# Substitutions in a minibinder against Blr5236

The target was the Blr5236 protein from Bradyrhizobium.

Target sequence: MVKDRKSEEELRQMMLAAARKHEECGELEDLFIFGPTPRPDANWGFGIAGKDNKVSVACYARLDQIASDLQAKYELHPVRASRRDIEARVWSLVRDHPTLGASLSRTGGAYEVATFRELEGRPNWTMEWLTDDRLAKAAFERVVRSVQTQIELE

Starting binder sequence: MDELMKKIKEYLLENGYQFFVSQKRVMENIYDRVKDKVSDDYTDEELYSAIEEALEELGLAKYALKNYLQ

All structures and effects described here were predicted computationally, not measured in an assay.

## 1. p.Phe19Leu

This substitution in binder helix 2 had a neutral predicted effect, and the starting design remained the incumbent. Phe19 had rested against target Thr37, Pro38 and Leu93, whereas leucine only grazed the first two. Close aromatic packing here appeared to be dispensable.

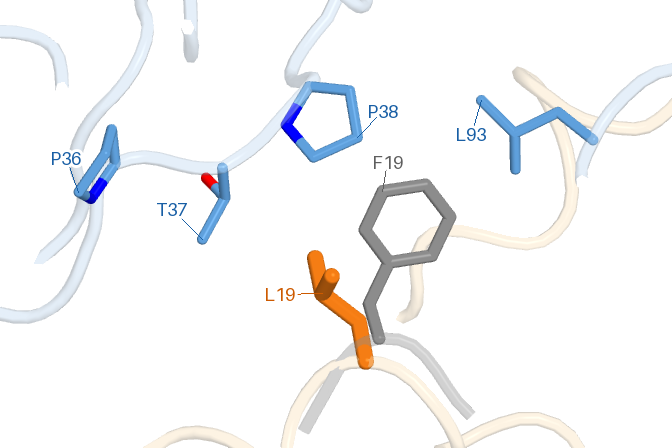
The p.Phe19Leu site near target Thr37, Pro38 and Leu93, with the old side chain gray, the new one orange and target residues blue. Throughout, dashed lines are the polar contacts of just the one model drawn; only those that persist from model to model count as bonds in the text.

## 2. p.Phe20Lys

The predicted effect of lysine at the next position in helix 2 was negative. Phe20 had packed against target Phe34, and the variant could not be placed reliably on the target. A flexible, charged side chain was probably a poor replacement for one aromatic ring lying against another.

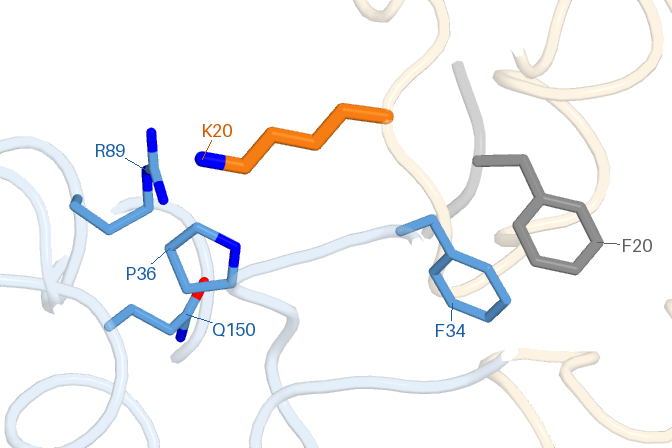
The p.Phe20Lys site with target Phe34, Pro36, Arg89 and Gln150.

## 3. p.Arg25Asn

Asparagine at this helix 3 position made no appreciable difference to the prediction and was not retained. Arg25 had formed a salt bridge with target Glu8 and leaned on target Phe32. The shorter, uncharged asparagine kept only a glancing contact with Phe32, suggesting that the salt bridge was not essential in this design.

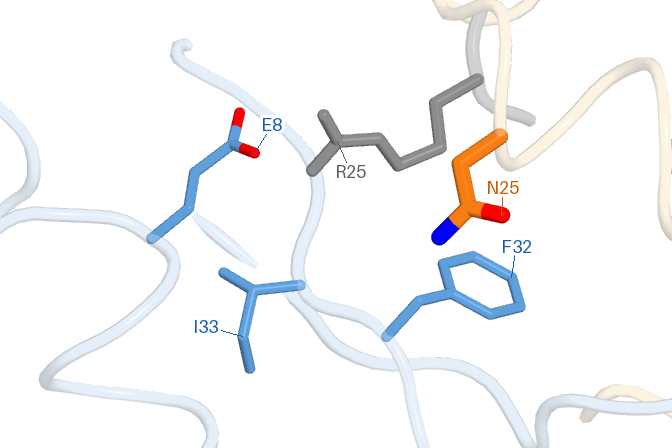
The p.Arg25Asn site with target Glu8, Phe32 and Ile33.

## 4. p.Asn29Tyr

Placing tyrosine one turn further along helix 3 had a strongly negative predicted effect. Asn29 had sat against target Phe32, but the variant had no dependable binding pose. Although tyrosine can pack well with phenylalanine, its long side chain may have exceeded the available space.

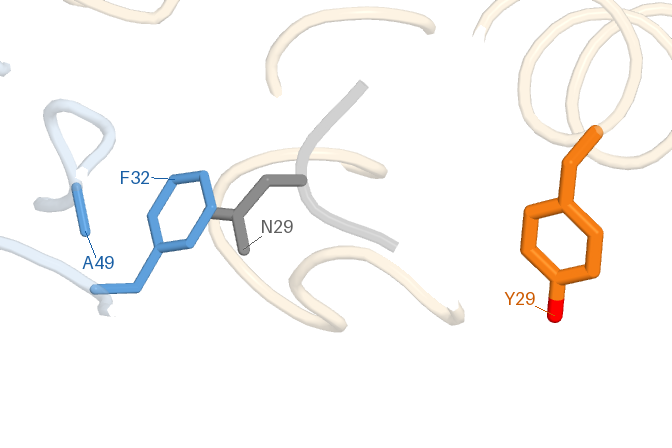
The p.Asn29Tyr variant laid onto the earlier pose, with target Phe32 and Ala49.

## 5. p.Tyr63Phe

The predicted effect of this substitution in the binder's C-terminal loop was strongly positive, and the variant became the incumbent. Tyr63 had packed against target Phe34, Thr37 and Pro38; phenylalanine kept Phe34 and Pro38 and exchanged Thr37 for Arg39. Further along the loop, binder Leu65 gained packing with target Leu93, and the backbone of binder Gln70 hydrogen-bonded to target His97. Removing the hydroxyl may have let the ring settle on a largely nonpolar patch, repositioning the tail.

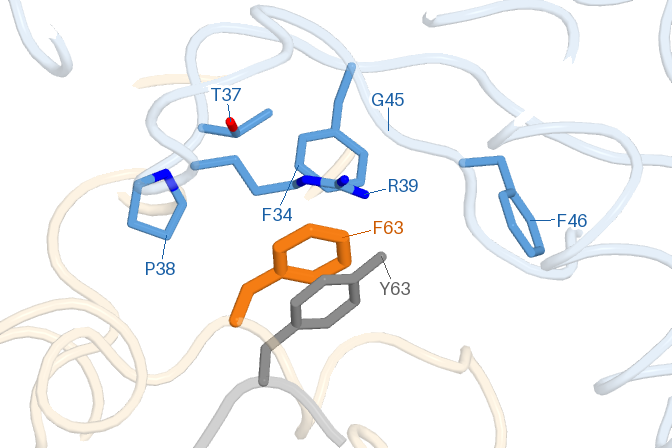
The p.Tyr63Phe site with target Phe34, Thr37, Pro38 and Arg39.

## 6. p.Ser22Ile

Isoleucine in the loop after helix 2 produced a large negative predicted effect. Ser22 had made no consistent target contact, whereas isoleucine reached target Pro36, Asp85 and Ile151. However, binder Leu69 and Gln70 both lost their interactions with target His97. The added bulk may have shifted the binder, gaining local packing at the expense of the tail.

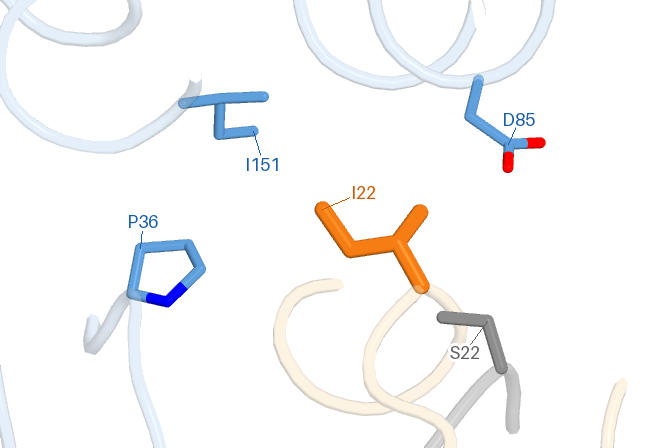
The p.Ser22Ile site with target Pro36, Asp85 and Ile151.

## 7. p.Leu58Gln

For glutamine in helix 4, the predicted effect was strongly negative. The main-chain hydrogen bond between binder residue 58 and target Ile48 persisted, and the new side chain also bonded to the Ile48 backbone. Binder Asn29 gained a bond to the backbone of target Gly50. Meanwhile, binder Phe19, Gln23 and Phe63 lost interactions with target Thr37, Pro36 and Pro38, respectively. Accommodating the amide may have drawn the binder away from this proline-rich loop.

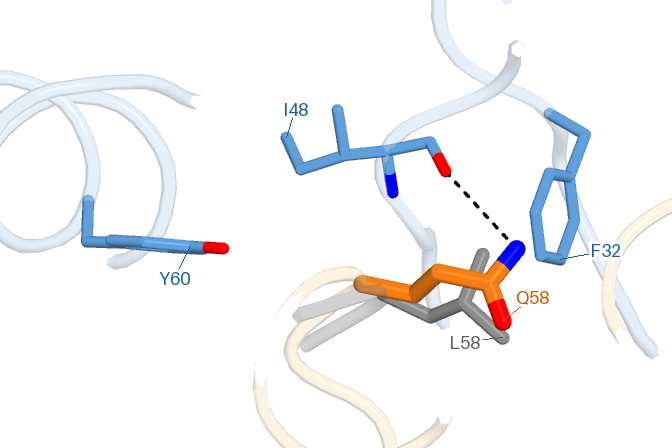
The p.Leu58Gln site with target Phe32, Ile48 and Tyr60.

## 8. p.Tyr68Ser

This substitution in the C-terminal loop had a strongly negative predicted effect. Tyr68 had covered target Pro38 and Arg39, while serine merely brushed Pro38. Binder Gln23, Leu60 and Gln70 also lost contacts with target Phe34, Phe32 and His97, respectively. Aromatic rings offer broad surfaces to proline and arginine, and this one probably helped anchor the tail.

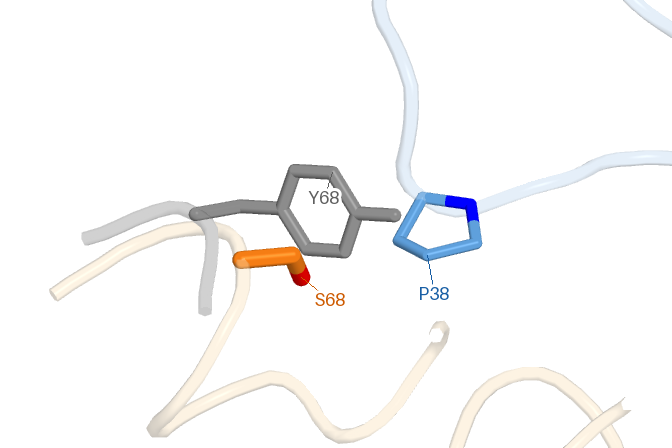
The p.Tyr68Ser site with target Pro38, showing the old binder laid onto the new pose.

## 9. p.Leu58Ala

With alanine at position 58 of helix 4, the prediction was essentially unchanged, and the incumbent stood. The main-chain bond to target Ile48 survived. Binder Arg25, Asn29 and Lys62 gained interactions with target Glu8, Ile48 and Asp64, respectively. Conversely, binder Glu57 lost its salt bridge to target Lys54, and binder Leu60 and Phe63 lost packing with target Phe32 and Pro38. Compared with glutamine, this suggested that a small nonpolar side chain was easier to accommodate than a polar one.

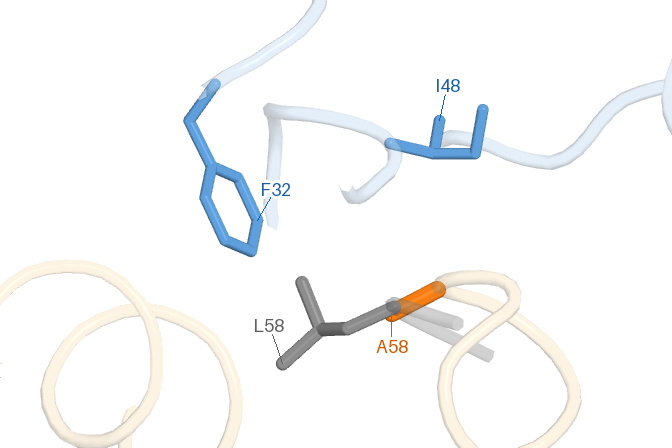
The p.Leu58Ala site with target Phe32 and Ile48.

## 10. p.Arg33Gln

A large negative effect was predicted for this helix 3 substitution. In the incumbent, Arg33 hydrogen-bonded to the backbones of target Ile48, Gly50 and Asn53 and lay against target Lys51. With glutamine, no reliable pose emerged. Arginine's guanidinium group can donate to several backbone carbonyls at once, an arrangement that the shorter amide probably could not reproduce.

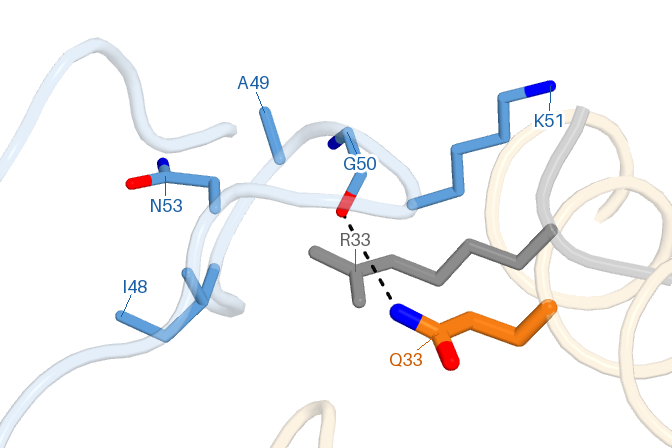
The p.Arg33Gln site with target Ile48, Gly50, Lys51 and Asn53.

## 11. p.Gln70Trp

Tryptophan at the binder's C terminus was neutral in its predicted effect and was not carried forward. The Gln70 backbone had hydrogen-bonded to target His97 and Arg142; tryptophan instead packed against target Asp96, His97 and Pro98. Binder Leu69 gained contact with target Leu93 and traded its packing on His97 for a backbone hydrogen bond. The terminus seemed able to adopt either arrangement with little net difference.

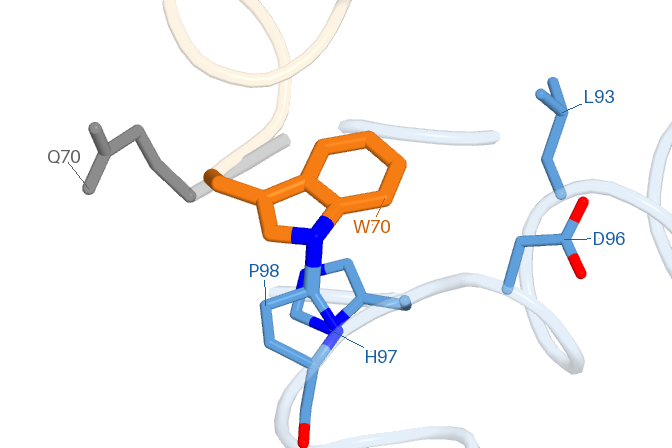
The p.Gln70Trp site with target Leu93, Asp96, His97 and Pro98.

## 12. p.Arg33Tyr

Tyrosine at position 33 of helix 3 had a strongly negative predicted effect. Where arginine had engaged the target backbone at Ile48, Gly50 and Asn53, the variant yielded no trustworthy pose. Neither an amide nor a bulky phenol had replaced arginine, implying a need for its reach, charge or multiple hydrogen-bond donors.

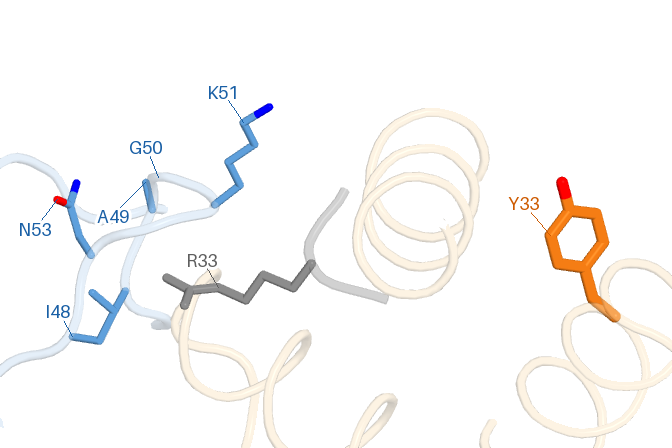
The p.Arg33Tyr variant laid onto the earlier pose, with target Ile48, Gly50, Lys51 and Asn53.

## 13. p.Arg25Met

The predicted effect of methionine at this helix 3 position was strongly negative. Arg25 had paired with target Glu8 and packed against target Phe32; the variant's placement was uncertain. Loss of charge alone did not explain this, because asparagine had been tolerated. The site may prefer a polar side chain, although asparagine was tested before p.Tyr63Phe was adopted, which limited the comparison.

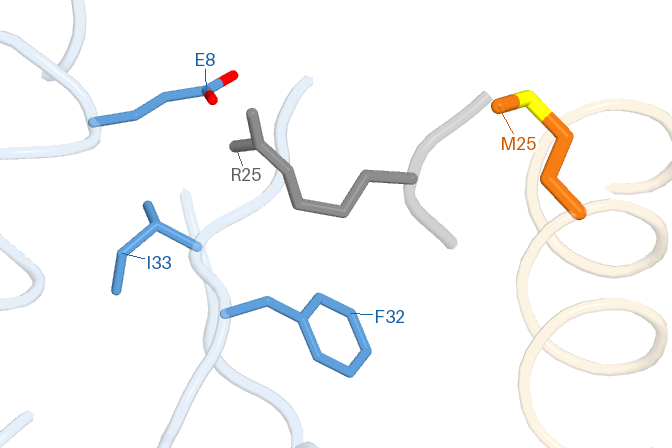
The p.Arg25Met variant laid onto the earlier pose, with target Glu8, Phe32 and Ile33.

## 14. p.Asn29His

Histidine in helix 3 gave a positive predicted effect, and this variant, which retained p.Tyr63Phe, became the incumbent. Asn29 had packed only against target Phe32, whereas histidine also reached target Ala49. Binder Gln23 and Arg25 gave up packing with target Phe34 and Phe32, respectively. The compact imidazole ring plausibly filled a space that asparagine underfilled and tyrosine overfilled.

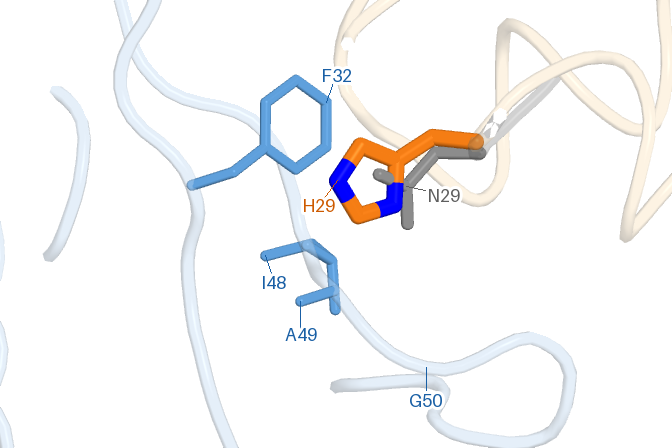
The p.Asn29His site with target Phe32, Ile48, Ala49 and Gly50.

## 15. p.Tyr68Ser

When this loop substitution was repeated in the new incumbent, its predicted effect was again strongly negative. Without the ring against target Pro38 and Arg39, the binder could no longer be positioned with confidence. His29 thus did not appear to compensate for losing this anchor.

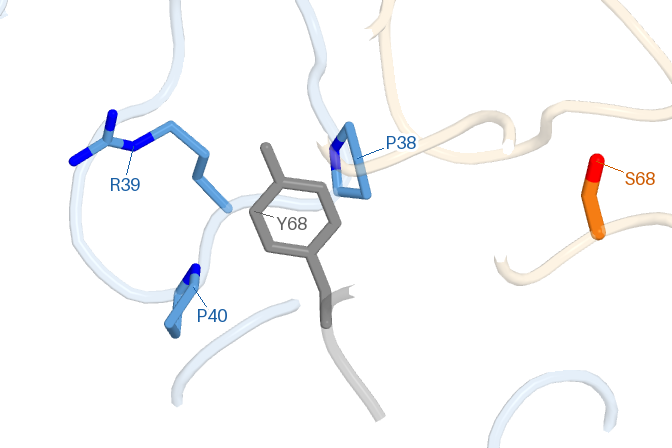
The p.Tyr68Ser variant laid onto the earlier pose, with target Pro38, Arg39 and Pro40.

## 16. p.Leu65Phe

Enlarging this residue of the C-terminal loop had a negative predicted effect. Leu65 had packed against target Leu93. Phenylalanine kept that contact and added target Pro38, but binder Leu69 lost its contact with target Asp96. The larger ring may have displaced the end of the tail.

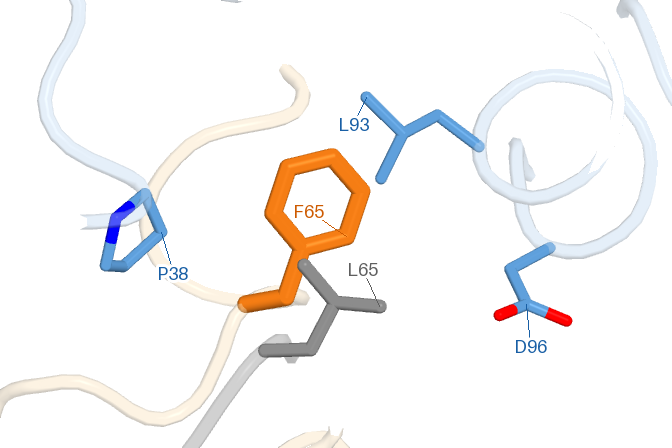
The p.Leu65Phe site with target Pro38, Leu93 and Asp96.

## 17. p.Leu58Tyr

Tyrosine at position 58 of helix 4 was predicted to have a large negative effect. In the incumbent, Leu58 packed against target Phe32 and shared a main-chain hydrogen bond with target Ile48; the variant had no reliable pose. Together with the alanine and glutamine variants, this suggested that the close approach of the backbones tolerated aliphatic side chains but not polar or bulky aromatic ones.

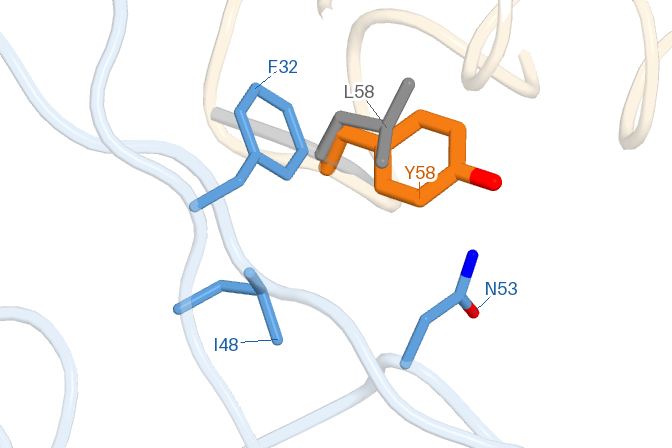
The p.Leu58Tyr site with target Phe32, Ile48 and Asn53.

## 18. p.Leu69Lys

The predicted effect of lysine at the binder's penultimate position was strongly negative. Leu69 had rested against target Asp96. Lysine might in principle have paired with that acid, but it made no lasting target contact, and binder Leu65 also lost its packing with target Leu93. Nonpolar packing probably held the tail better than a mobile charge could.

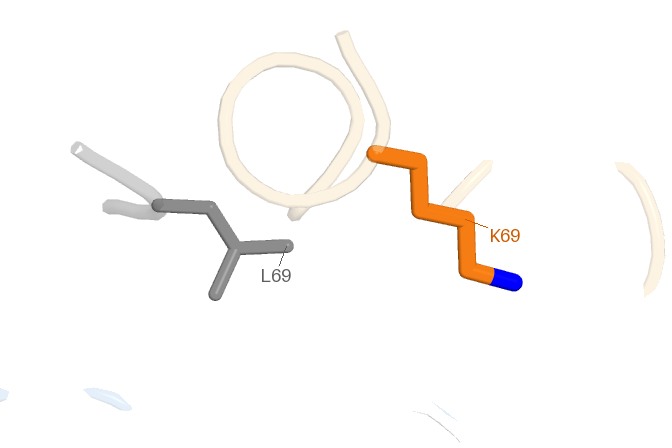
The p.Leu69Lys site, showing the old binder laid onto the new pose, with no target residue close enough to be drawn.

## 19. p.His29Ala

Truncating this helix 3 side chain had a strongly negative predicted effect. Alanine still touched target Phe32 but no longer reached target Ala49. Binder Arg25 regained contact with Phe32, while binder Leu58 lost it, and binder Arg33 lost its hydrogen bond to the backbone of target Ile48. His29 therefore seemed both to fill space and to support neighboring interactions.

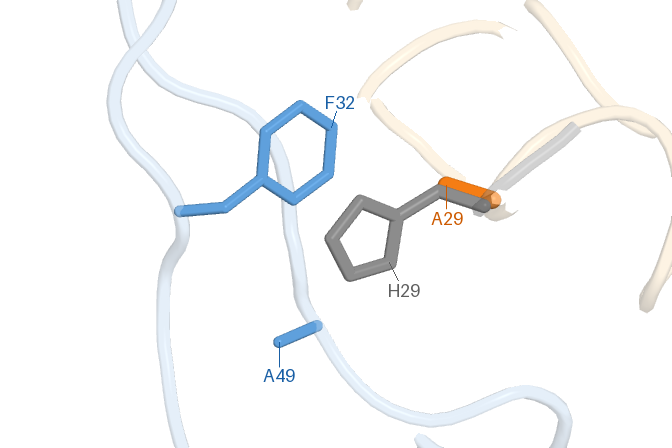
The p.His29Ala site with target Phe32 and Ala49.

## Final design

The best design was variant 14, carrying p.Asn29His and p.Tyr63Phe. Its interface was modelled with confidence and was predicted to be far better than that of the starting design.

Final binder sequence: MDELMKKIKEYLLENGYQFFVSQKRVMEHIYDRVKDKVSDDYTDEELYSAIEEALEELGLAKFALKNYLQ

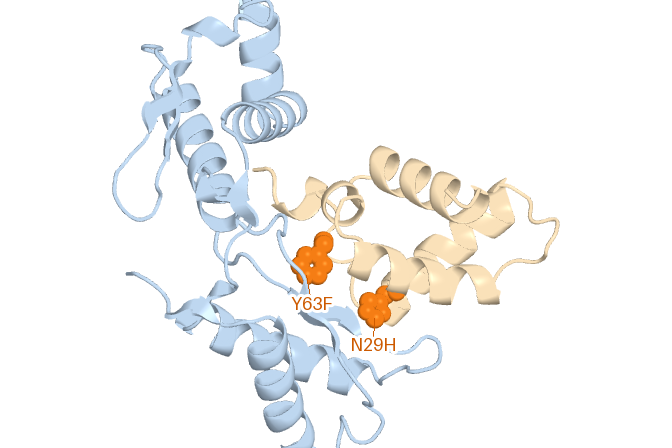
The final complex, with the target pale blue, the binder pale orange and the side chains introduced by p.Asn29His and p.Tyr63Phe as orange spheres.

## What the predictions favored

The predictions favored aromatic packing on target Phe34, Pro38 and Arg39, supplied by binder Phe20, Phe63 and Tyr68, with no hydroxyl at position 63. Against the target's strands and adjoining loop, they favored a compact ring at binder position 29, between target Phe32 and Ala49, and arginine at position 33 to engage the backbone of target Ile48, Gly50 and Asn53. Binder position 58 suited leucine or alanine, preserving the main-chain bond to target Ile48. Binder Leu65 and Leu69 held the tail against target Leu93 and Asp96.

Binder Gln23, Val26, Glu57, Leu60 and Lys62 also contacted the target but were not varied. Positions 19 and 70 each tolerated the substitution tried, and position 25 accepted arginine or asparagine.

The predictions disfavored lysine at binder positions 20 and 69, added bulk at 22 and 65, methionine at 25, tyrosine or alanine at 29, glutamine or tyrosine at 33 and 58, and serine at 68. New local contacts brought no predicted benefit when they came at the cost of the tail's packing or the hold on the target's proline-rich loop.